Interviewer: How does a nanobody grip a surface that offers a short helix, an exposed strand and an acidic loop, each with different chemistry? That is the problem posed by this site on a pyridoxamine 5'-phosphate oxidase family protein from Georgenia yuyongxinii.

The target sequence is: MSIKVEVAELGAAMAEHDFAYLLSPGQERPHVVALVPRLVGGELVLDSPGRSALALAGDHPAVTLVFPPRQASGFTLIVDGVVRAVDAESDSSGVPTLTVVPAHAILHRPAVRTS

The starting nanobody is: QVQLVESGGGLVQPGGSLRLSCAASGFTSRLVGRAWFRQAPGKEREGVSWLNILSGSTTYVDSVKDRFTISRHNANNTVYLQMNMLKPEDTAIYYCAAARTLYLGRPPENFDYWGQGTQVTVSS

Predicted starting complex, target first:
Amino acid sequence: MSIKVEVAELGAAMAEHDFAYLLSPGQERPHVVALVPRLVGGELVLDSPGRSALALAGDHPAVTLVFPPRQASGFTLIVDGVVRAVDAESDSSGVPTLTVVPAHAILHRPAVRTS
Amino acid sequence: QVQLVESGGGLVQPGGSLRLSCAASGFTSRLVGRAWFRQAPGKEREGVSWLNILSGSTTYVDSVKDRFTISRHNANNTVYLQMNMLKPEDTAIYYCAAARTLYLGRPPENFDYWGQGTQVTVSS
Repeated sequence: MSIKVEVAELGAAMAEHDFAYLLSPGQERPHVVALVPRLVGGELVLDSPGRSALALAGDHPAVTLVFPPRQASGFTLIVDGVVRAVDAESDSSGVPTLTVVPAHAILHRPAVRTS
Repeated sequence: QVQLVESGGGLVQPGGSLRLSCAASGFTSRLVGRAWFRQAPGKEREGVSWLNILSGSTTYVDSVKDRFTISRHNANNTVYLQMNMLKPEDTAIYYCAAARTLYLGRPPENFDYWGQGTQVTVSS
């Protein structure tokens, strides 16, 4: 089951989740790291995503963020986006940072029996 | 603050080679991109080559592909431009540049730091 989330409503959807996995396109398999995205001015700011995610972002800017549900019966928030900027040390946070422009978002739940 | 100093320019005959160096000093740990630009007399400055520090990937303008190679030496924060099979059209002031931020989907001329340039003259 999938429900479209408008980008303008992304903040409300994100408030129902604790963290996300950043999926970066790799050569053979996606690179995956857990982090807590911040929504700033309609963009997703990813602090300290790790060296591999930073290196991949320049050459492969299409990324996905997967926010798992807090409860097994809940929805997963899936956000597709494009990296706009890569900083080795952000002026605002002092740490390496990716800035992602969200393009598409859905709430997804597998068709499984609850209980 | 980052300072960039180019060296290695000079006069060379057509078909010859030169190696330019760009030494970076100061707070270089923030740099994510290094580049070479050139400006020929009466022309606008143009990008020549780009190096993504994080991935190691390189990009070249079509007119220099297979003749020029950008590379780096981590121990001394130096980037090189090996220029082979030089042509009179390559005559220009060559500038190195460095960026703290890679902006994707933008032209690369938005670099934070620039060197003063080194003259390359290719004449018969």

Designer: The structures and effects here come from a prediction model, and real binding may differ. Numbering runs sequentially along each chain, without an antibody scheme, and every change is in the binder.

At the start, binder CDR3 pairs with the target strand at R84 and V86. CDR2 meets the helix around target A55 and D59, while binder R30 and R100 reach the acidic loop.

Interviewer: The first candidate has T101I and G105D in CDR3. T101 packs against target A85 and D87 and hydrogen bonds to D87; G105 has no steady contact. Is the binder predicted to bind better with these changes?

Designer: Yes, the prediction is better, and this becomes the working design. I101 keeps the packing without the hydrogen bond, D105 makes no steady contact, and binder R100 gains a hydrogen bond to the target E89 backbone. Isoleucine may suit the strand's surface, but neither change is isolated.

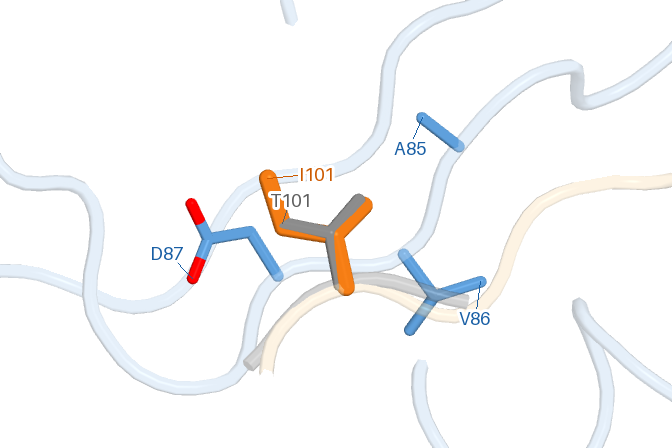
T101I beside target A85, V86 and D87, with the old side chain gray, the new one orange and target residues blue. Each close-up shows one of several predicted models, with close polar atoms joined by dashes; the description keeps to bonds found in a majority of the models.

Interviewer: Evaluate L54W, I101L and L102I: better, worse or equivalent? Binder L54 rests on target L54 and A55, I101 on target A85 and D87, and L102 pairs backbones with target V86.

Designer: A far worse binder, by prediction, so it is dropped. W54 additionally reaches target R51 and I102 keeps the backbone pairing, but L101 loses target A85. Binder R30 also loses its salt bridge to target D91, and L104 leaves target P61. The new shapes may shift how the loops sit, despite some added contacts.

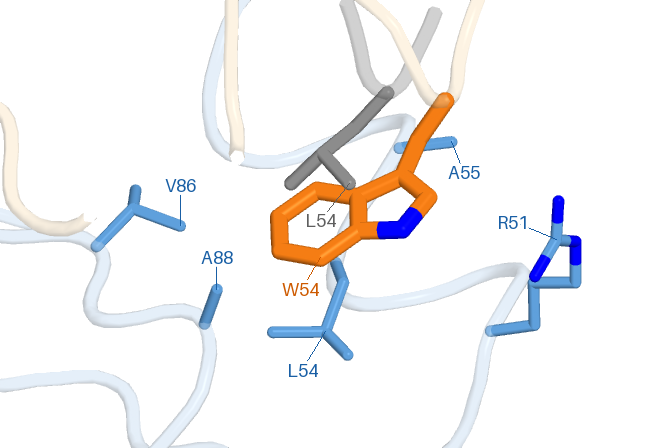
L54W near target R51, L54 and A55.

Interviewer: Binder L104 touches target P61 and pairs backbones with R84. Is predicted binding better after L104I, or not?

Designer: Not better; it is modelled as about unchanged, and the working design stays. I104 keeps those contacts and adds packing on target G58 and R84. Either hydrophobic shape seems to fit.

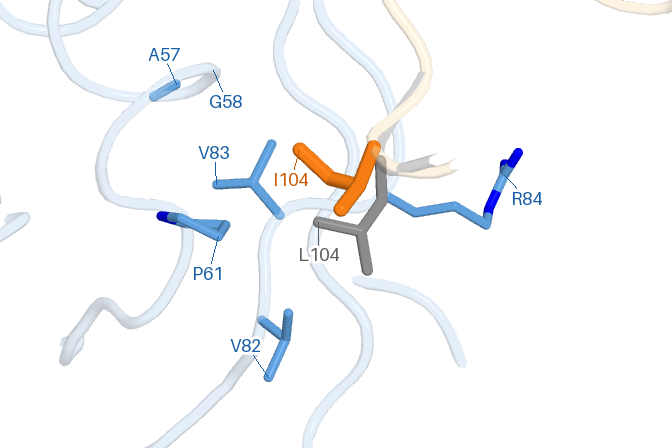
L104I near target G58, P61 and R84.

Interviewer: Is it expected to bind better with I53G and L104I? I53, in CDR2, has no steady contact, and L104 again meets target P61 and R84.

Designer: No, the prediction is about the same, so neither is kept. G53 makes no steady contact either. I104 spreads over target G58, P61, V83 and R84, while binder R100 loses its bond to the target E89 backbone. The isoleucine at 53 looks dispensable here.

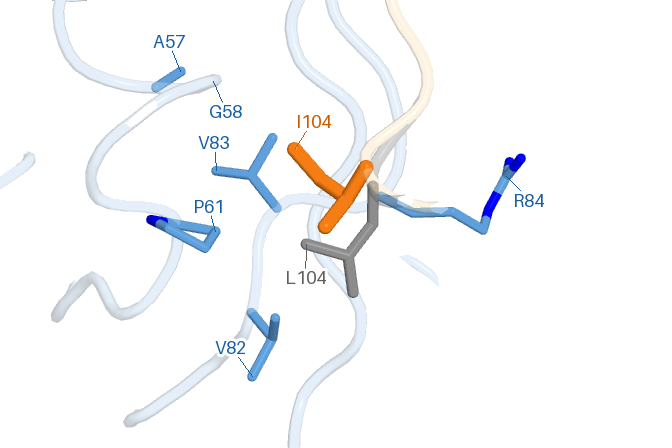
L104I beside target G58, P61, V83 and R84.

Interviewer: Evaluate G33A with L104I. G33, in CDR1, has no steady contact, and L104 still meets target P61 and R84.

Designer: A better binder in the model, and both changes are carried forward. I104 packs on target G58, P61 and R84, and binder L102 gains packing on target V86, though R100 loses the E89 bond. Since L104I alone is neutral, G33A appears to make the difference. A33 has no steady contact, so it may act by restricting its loop's flexibility.

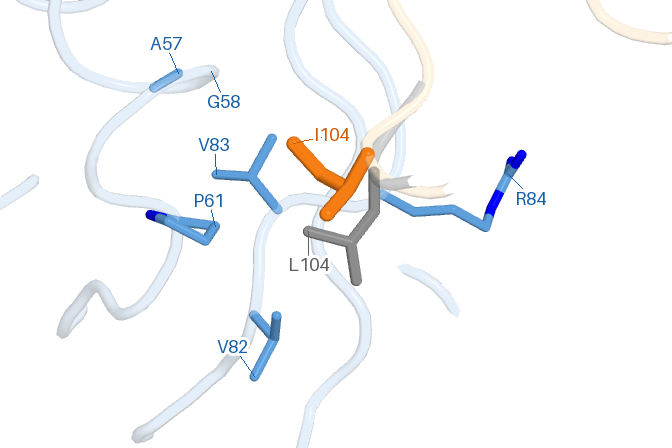
L104I among target G58, P61 and R84.

Interviewer: Binder R30, in CDR1, packs on target E89, hydrogen bonds to its backbone and forms a salt bridge with D91. Is modelled binding better after R30K?

Designer: Not better; it is expected to stay about level, and R30 remains. K30 keeps only the E89 packing, and binder I101 loses target A85. Arginine's polar contacts may be worth little here, perhaps because water competes for them.

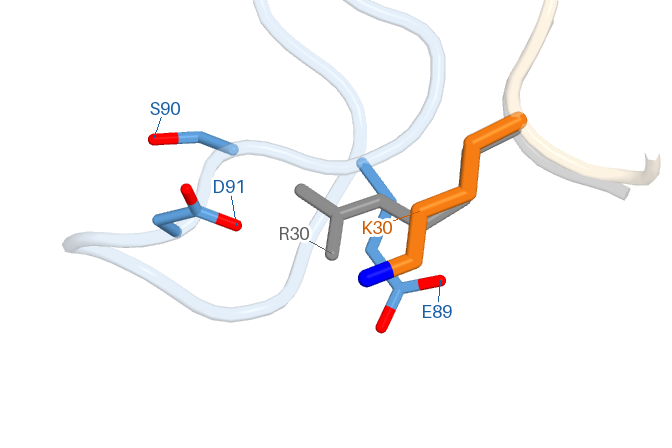
R30K near target E89, S90 and D91.

Interviewer: Is it predicted to bind better with N52M, R100Y and L102Q? N52 hydrogen bonds to target D59, R100 forms a salt bridge with target D91, and L102 packs and pairs backbones with target V86.

Designer: No, it is predicted to be far worse, and is set aside. The model cannot place the binder reliably, so there are no new contacts to read. Removing partners for acidic residues while making a hydrophobic position polar could all contribute.

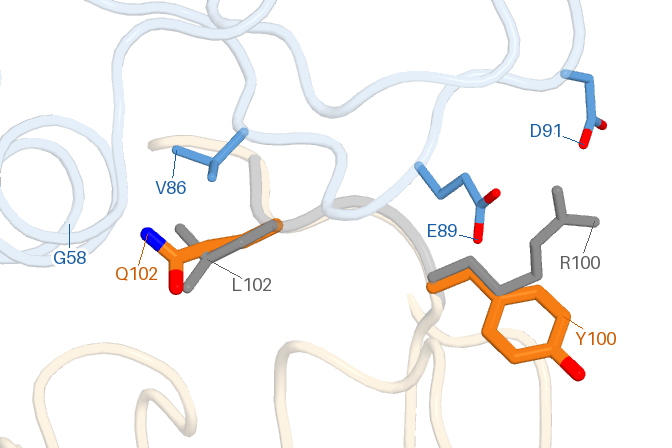
L102Q and R100Y with target V86, E89 and D91.

Interviewer: Evaluate R30K with I53G. R30 engages target E89 and D91, while I53 has no steady contact.

Designer: Equivalent, as computed, so the working design stands. K30 only packs on target E89, and G53 has no steady contact. Binder V32 loses target A88 and I101 loses target A85, apparently at little cost. It resembles R30K alone.

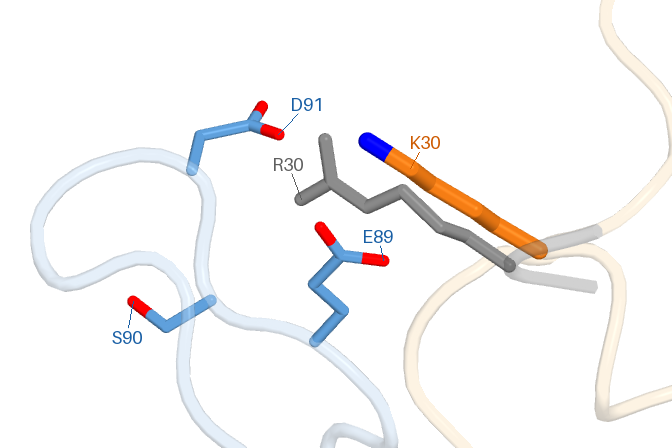
R30K beside target E89 and D91.

Interviewer: Binder N52 hydrogen bonds to target D59, binder L54 covers target L54 and A55, and Y103 rests on target A85. Is computed binding better after N52Y, L54A and Y103L?

Designer: It isn't. The prediction is much worse, and none is retained. Y52 packs on target A55 and G58 and bonds to the helix backbone, but loses D59. A54 touches only target L54, and L103 merely grazes target R84 and A85. Binder residues 101, 102 and 104 all lose some packing, suggesting a looser fit along the strand.

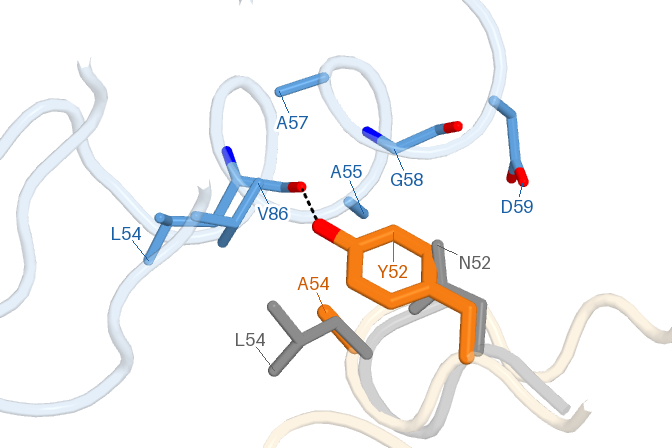
N52Y and L54A against target L54, A55, G58 and D59.

Interviewer: Is it expected to bind better with R30K and N52R? R30 meets target E89 and D91, and N52 bonds to target D59.

Designer: No, worse in the model, so both are left behind. K30 forms a salt bridge with target E89, and R52 forms one with target D59 while contacting G58. However, binder I101 loses target A85 and I104 loses packing on target R84. With R30K alone neutral, N52R is the likely cause. A long side chain may fit poorly here despite its complementary charge.

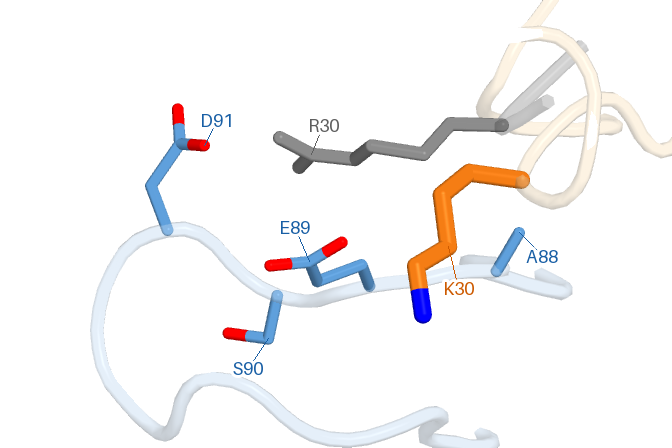
R30K near target A88, E89 and D91.

Interviewer: Evaluate R30K, V32R and Y103F. R30 contacts target E89 and D91, V32 packs on target A88, and Y103 on target A85.

Designer: A much worse binder by prediction, and it is discarded. K30 pairs with target E89, R32 still packs on A88, and F103 still packs on A85. Binder R100 even gains a salt bridge to target D87. The contacts don't explain the drop.

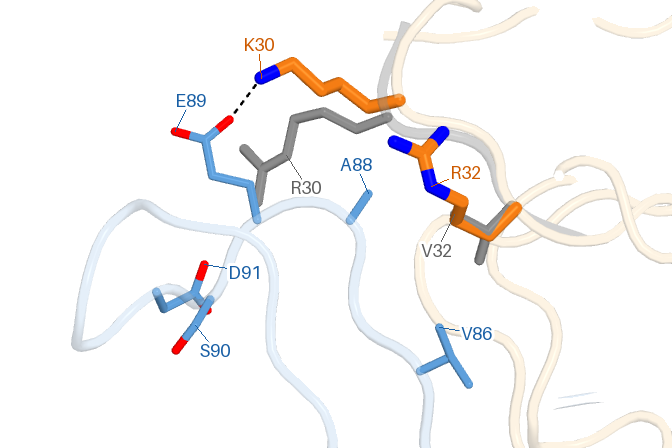
R30K and V32R near target A88, E89 and D91.

Interviewer: Is predicted binding better after R30T, L54T and I101V? R30 meets target E89 and D91, binder L54 covers target L54 and A55, and I101 covers target A85 and D87.

Designer: No, it is expected to be far worse, and the working design holds. T30 only brushes target A88, T54 hardly reaches the helix, and V101 keeps only target D87. All three side chains are smaller, and binder R100's added bonds to target D87 and E89 apparently cannot make up for the lost coverage.

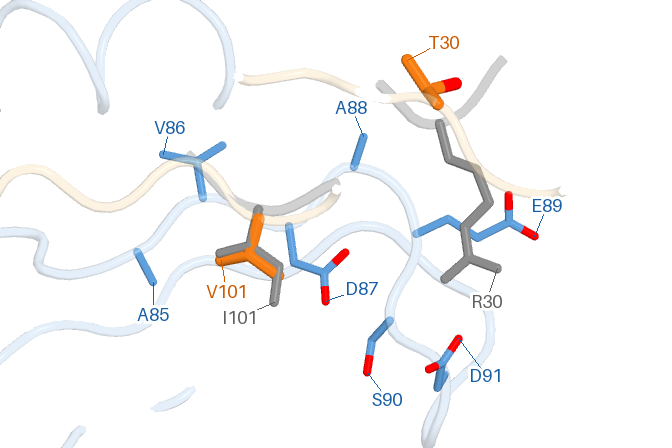
I101V and R30T with target A85, D87, E89 and D91.

Interviewer: Is it predicted to bind better with L54I, R100I and L102F? Binder L54 sits on target L54 and A55, R100 pairs with target D91, and L102 lies along target V86.

Designer: No, it is modelled as far worse and goes no further. No dependable binding arrangement emerges. Losing a positive charge beside the acidic loop is a plausible cause, as is reshaping either leucine.

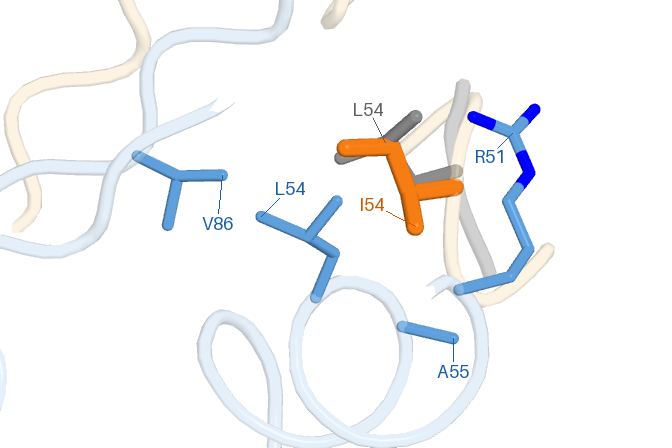
L54I near target R51, L54 and A55.

Interviewer: Evaluate P107A. This CDR3 proline has no steady contact with the target.

Designer: A better binder, the model predicts, and it becomes the working design. A107 has no steady contact either, so the effect is presumably indirect. Removing proline's backbone constraint may let CDR3 settle more comfortably against the strand.

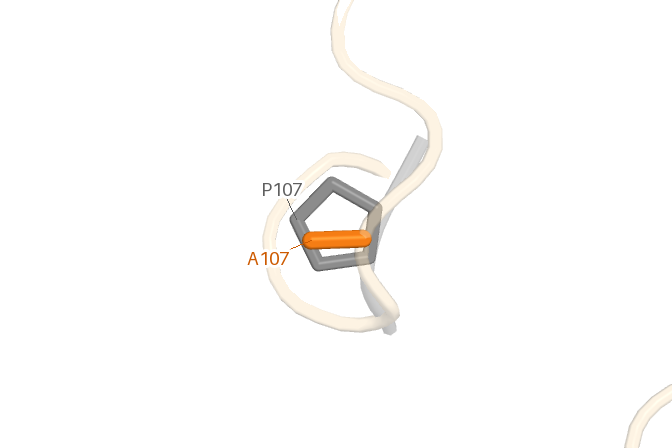
P107A, with no target residue close enough to be drawn.

Interviewer: On this background, R30 packs on target E89 and pairs with D91, while I53 has no steady contact. Is modelled binding better after R30K and I53G?

Designer: Not better; the prediction is essentially unchanged, and the pair isn't adopted. K30 only skims target E89, and G53 makes no steady contact. Again, the arginine's salt bridge seems expendable.

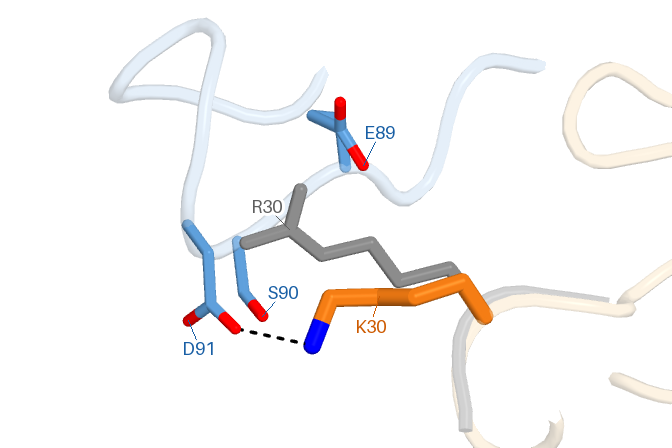
R30K with target E89, S90 and D91.

Interviewer: Is it expected to bind better with L54F, R100E and Y103P? Binder L54 now packs on target L54, A55 and A88. R100 lightly touches target V86, D87 and D91, and Y103 packs on target A85.

Designer: No, the computed result is far worse, so nothing carries over. The binder's position becomes uncertain. Glutamate could be repelled by the acidic loop, and proline could distort the segment that pairs with the strand, but their effects cannot be separated from that of L54F.

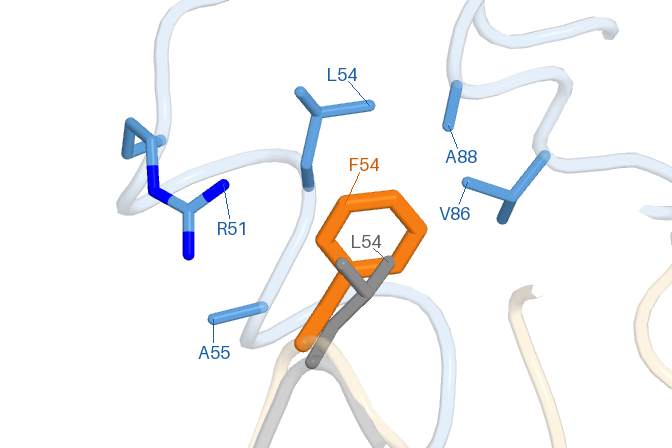
L54F near target L54, A55 and A88.

Interviewer: Evaluate R30K with V32S. R30 contacts target E89 and D91, while V32 only grazes target V86 and A88.

Designer: A worse binder, as modelled, and it isn't kept. K30 preserves the arginine's contacts and S32 hydrogen bonds to the target A88 backbone, but binder L54 loses target A55. The new bond may come at the expense of packing on the helix.

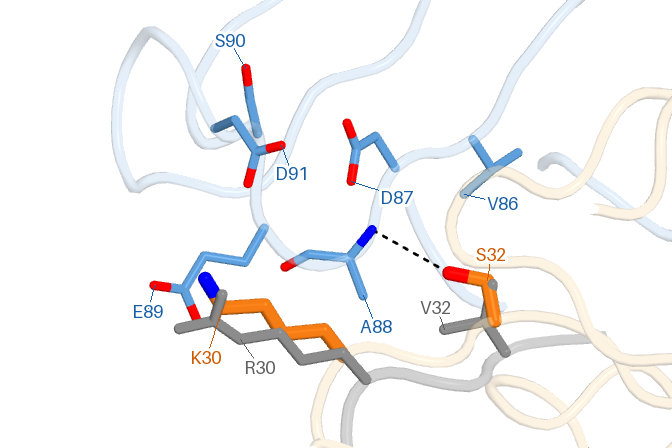
R30K and V32S near target A88, E89 and D91.

Interviewer: Is computed binding better after R30K, V32S and I53G together? R30 again meets target E89 and D91, V32 grazes target V86 and A88, and I53 has no steady contact.

Designer: Better, yes, in the prediction, and all three enter the working design. K30 hydrogen bonds through its backbone to target E89, and binder S29 gains packing there. S32 only brushes target A88, and G53 has no steady contact. R30K with I53G is neutral and with V32S is worse, so the gain depends on the combination. Glycine may give CDR2 room to adjust to the altered CDR1.

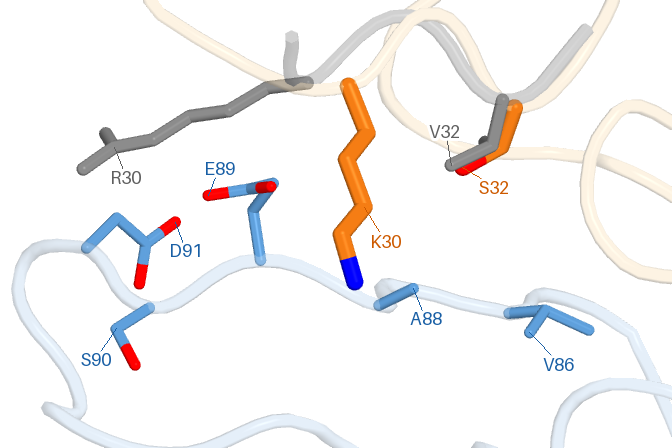
R30K and V32S beside target V86, A88 and E89.

Interviewer: Is it predicted to bind better with L102P and Y103K? L102 packs and pairs backbones with target V86, and Y103 rests on target A85.

Designer: No, it is expected to be far worse and is dropped. The model finds no convincing placement. Proline has no backbone NH to donate, which could break the strand pairing, and lysine replaces an aromatic ring with a charge near target R84.

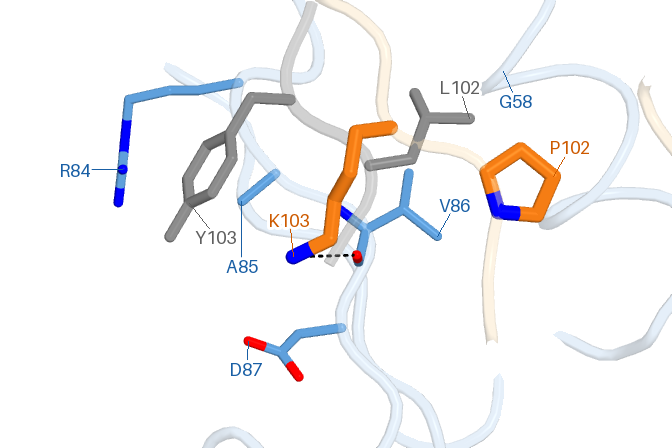
Y103K and L102P along target R84, A85 and V86.

Interviewer: Which design comes out best overall?

Designer: The one carrying R30K, V32S, G33A, I53G, T101I, L104I, G105D and P107A. It is predicted to bind far better than the start, with a confidently modelled interface.

Its sequence is: QVQLVESGGGLVQPGGSLRLSCAASGFTSKLSARAWFRQAPGKEREGVSWLNGLSGSTTYVDSVKDRFTISRHNANNTVYLQMNMLKPEDTAIYYCAAARILYIDRAPENFDYWGQGTQVTVSS

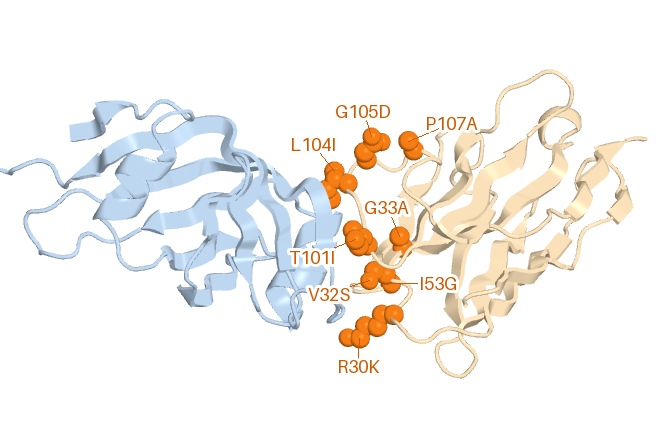
The whole final complex, with the target pale blue, the binder pale orange and side chains that differ from the start as orange spheres.

Interviewer: So what does this target want from a binder?

Designer: The predictions favor a CDR3 that pairs with the exposed strand, binder L102 with target V86 and I104 with target R84. Hydrophobic and aromatic side chains cover that strand: binder I101 on target D87, L102 on V86, Y103 on A85, and I104 among G58, P61, V83 and R84.

They also favor compact polar groups around target D59, supplied by binder N52, S55 and S57, and a leucine at binder 54, which ends up against target A88. Binder R100 provides the positive charge for target D87 and D91, while S29 and K30 meet target E89. Small residues at binder 33 and 107, and at 32 and 53 together, appear to help the loops fit.

The predictions argue against long or bulky residues at binder 52, proline in the pairing segment, and replacing binder L54, R100, L102 or Y103, though that evidence comes from combined changes. An added salt bridge or hydrogen bond is not enough to improve predicted binding, especially where packing is lost nearby.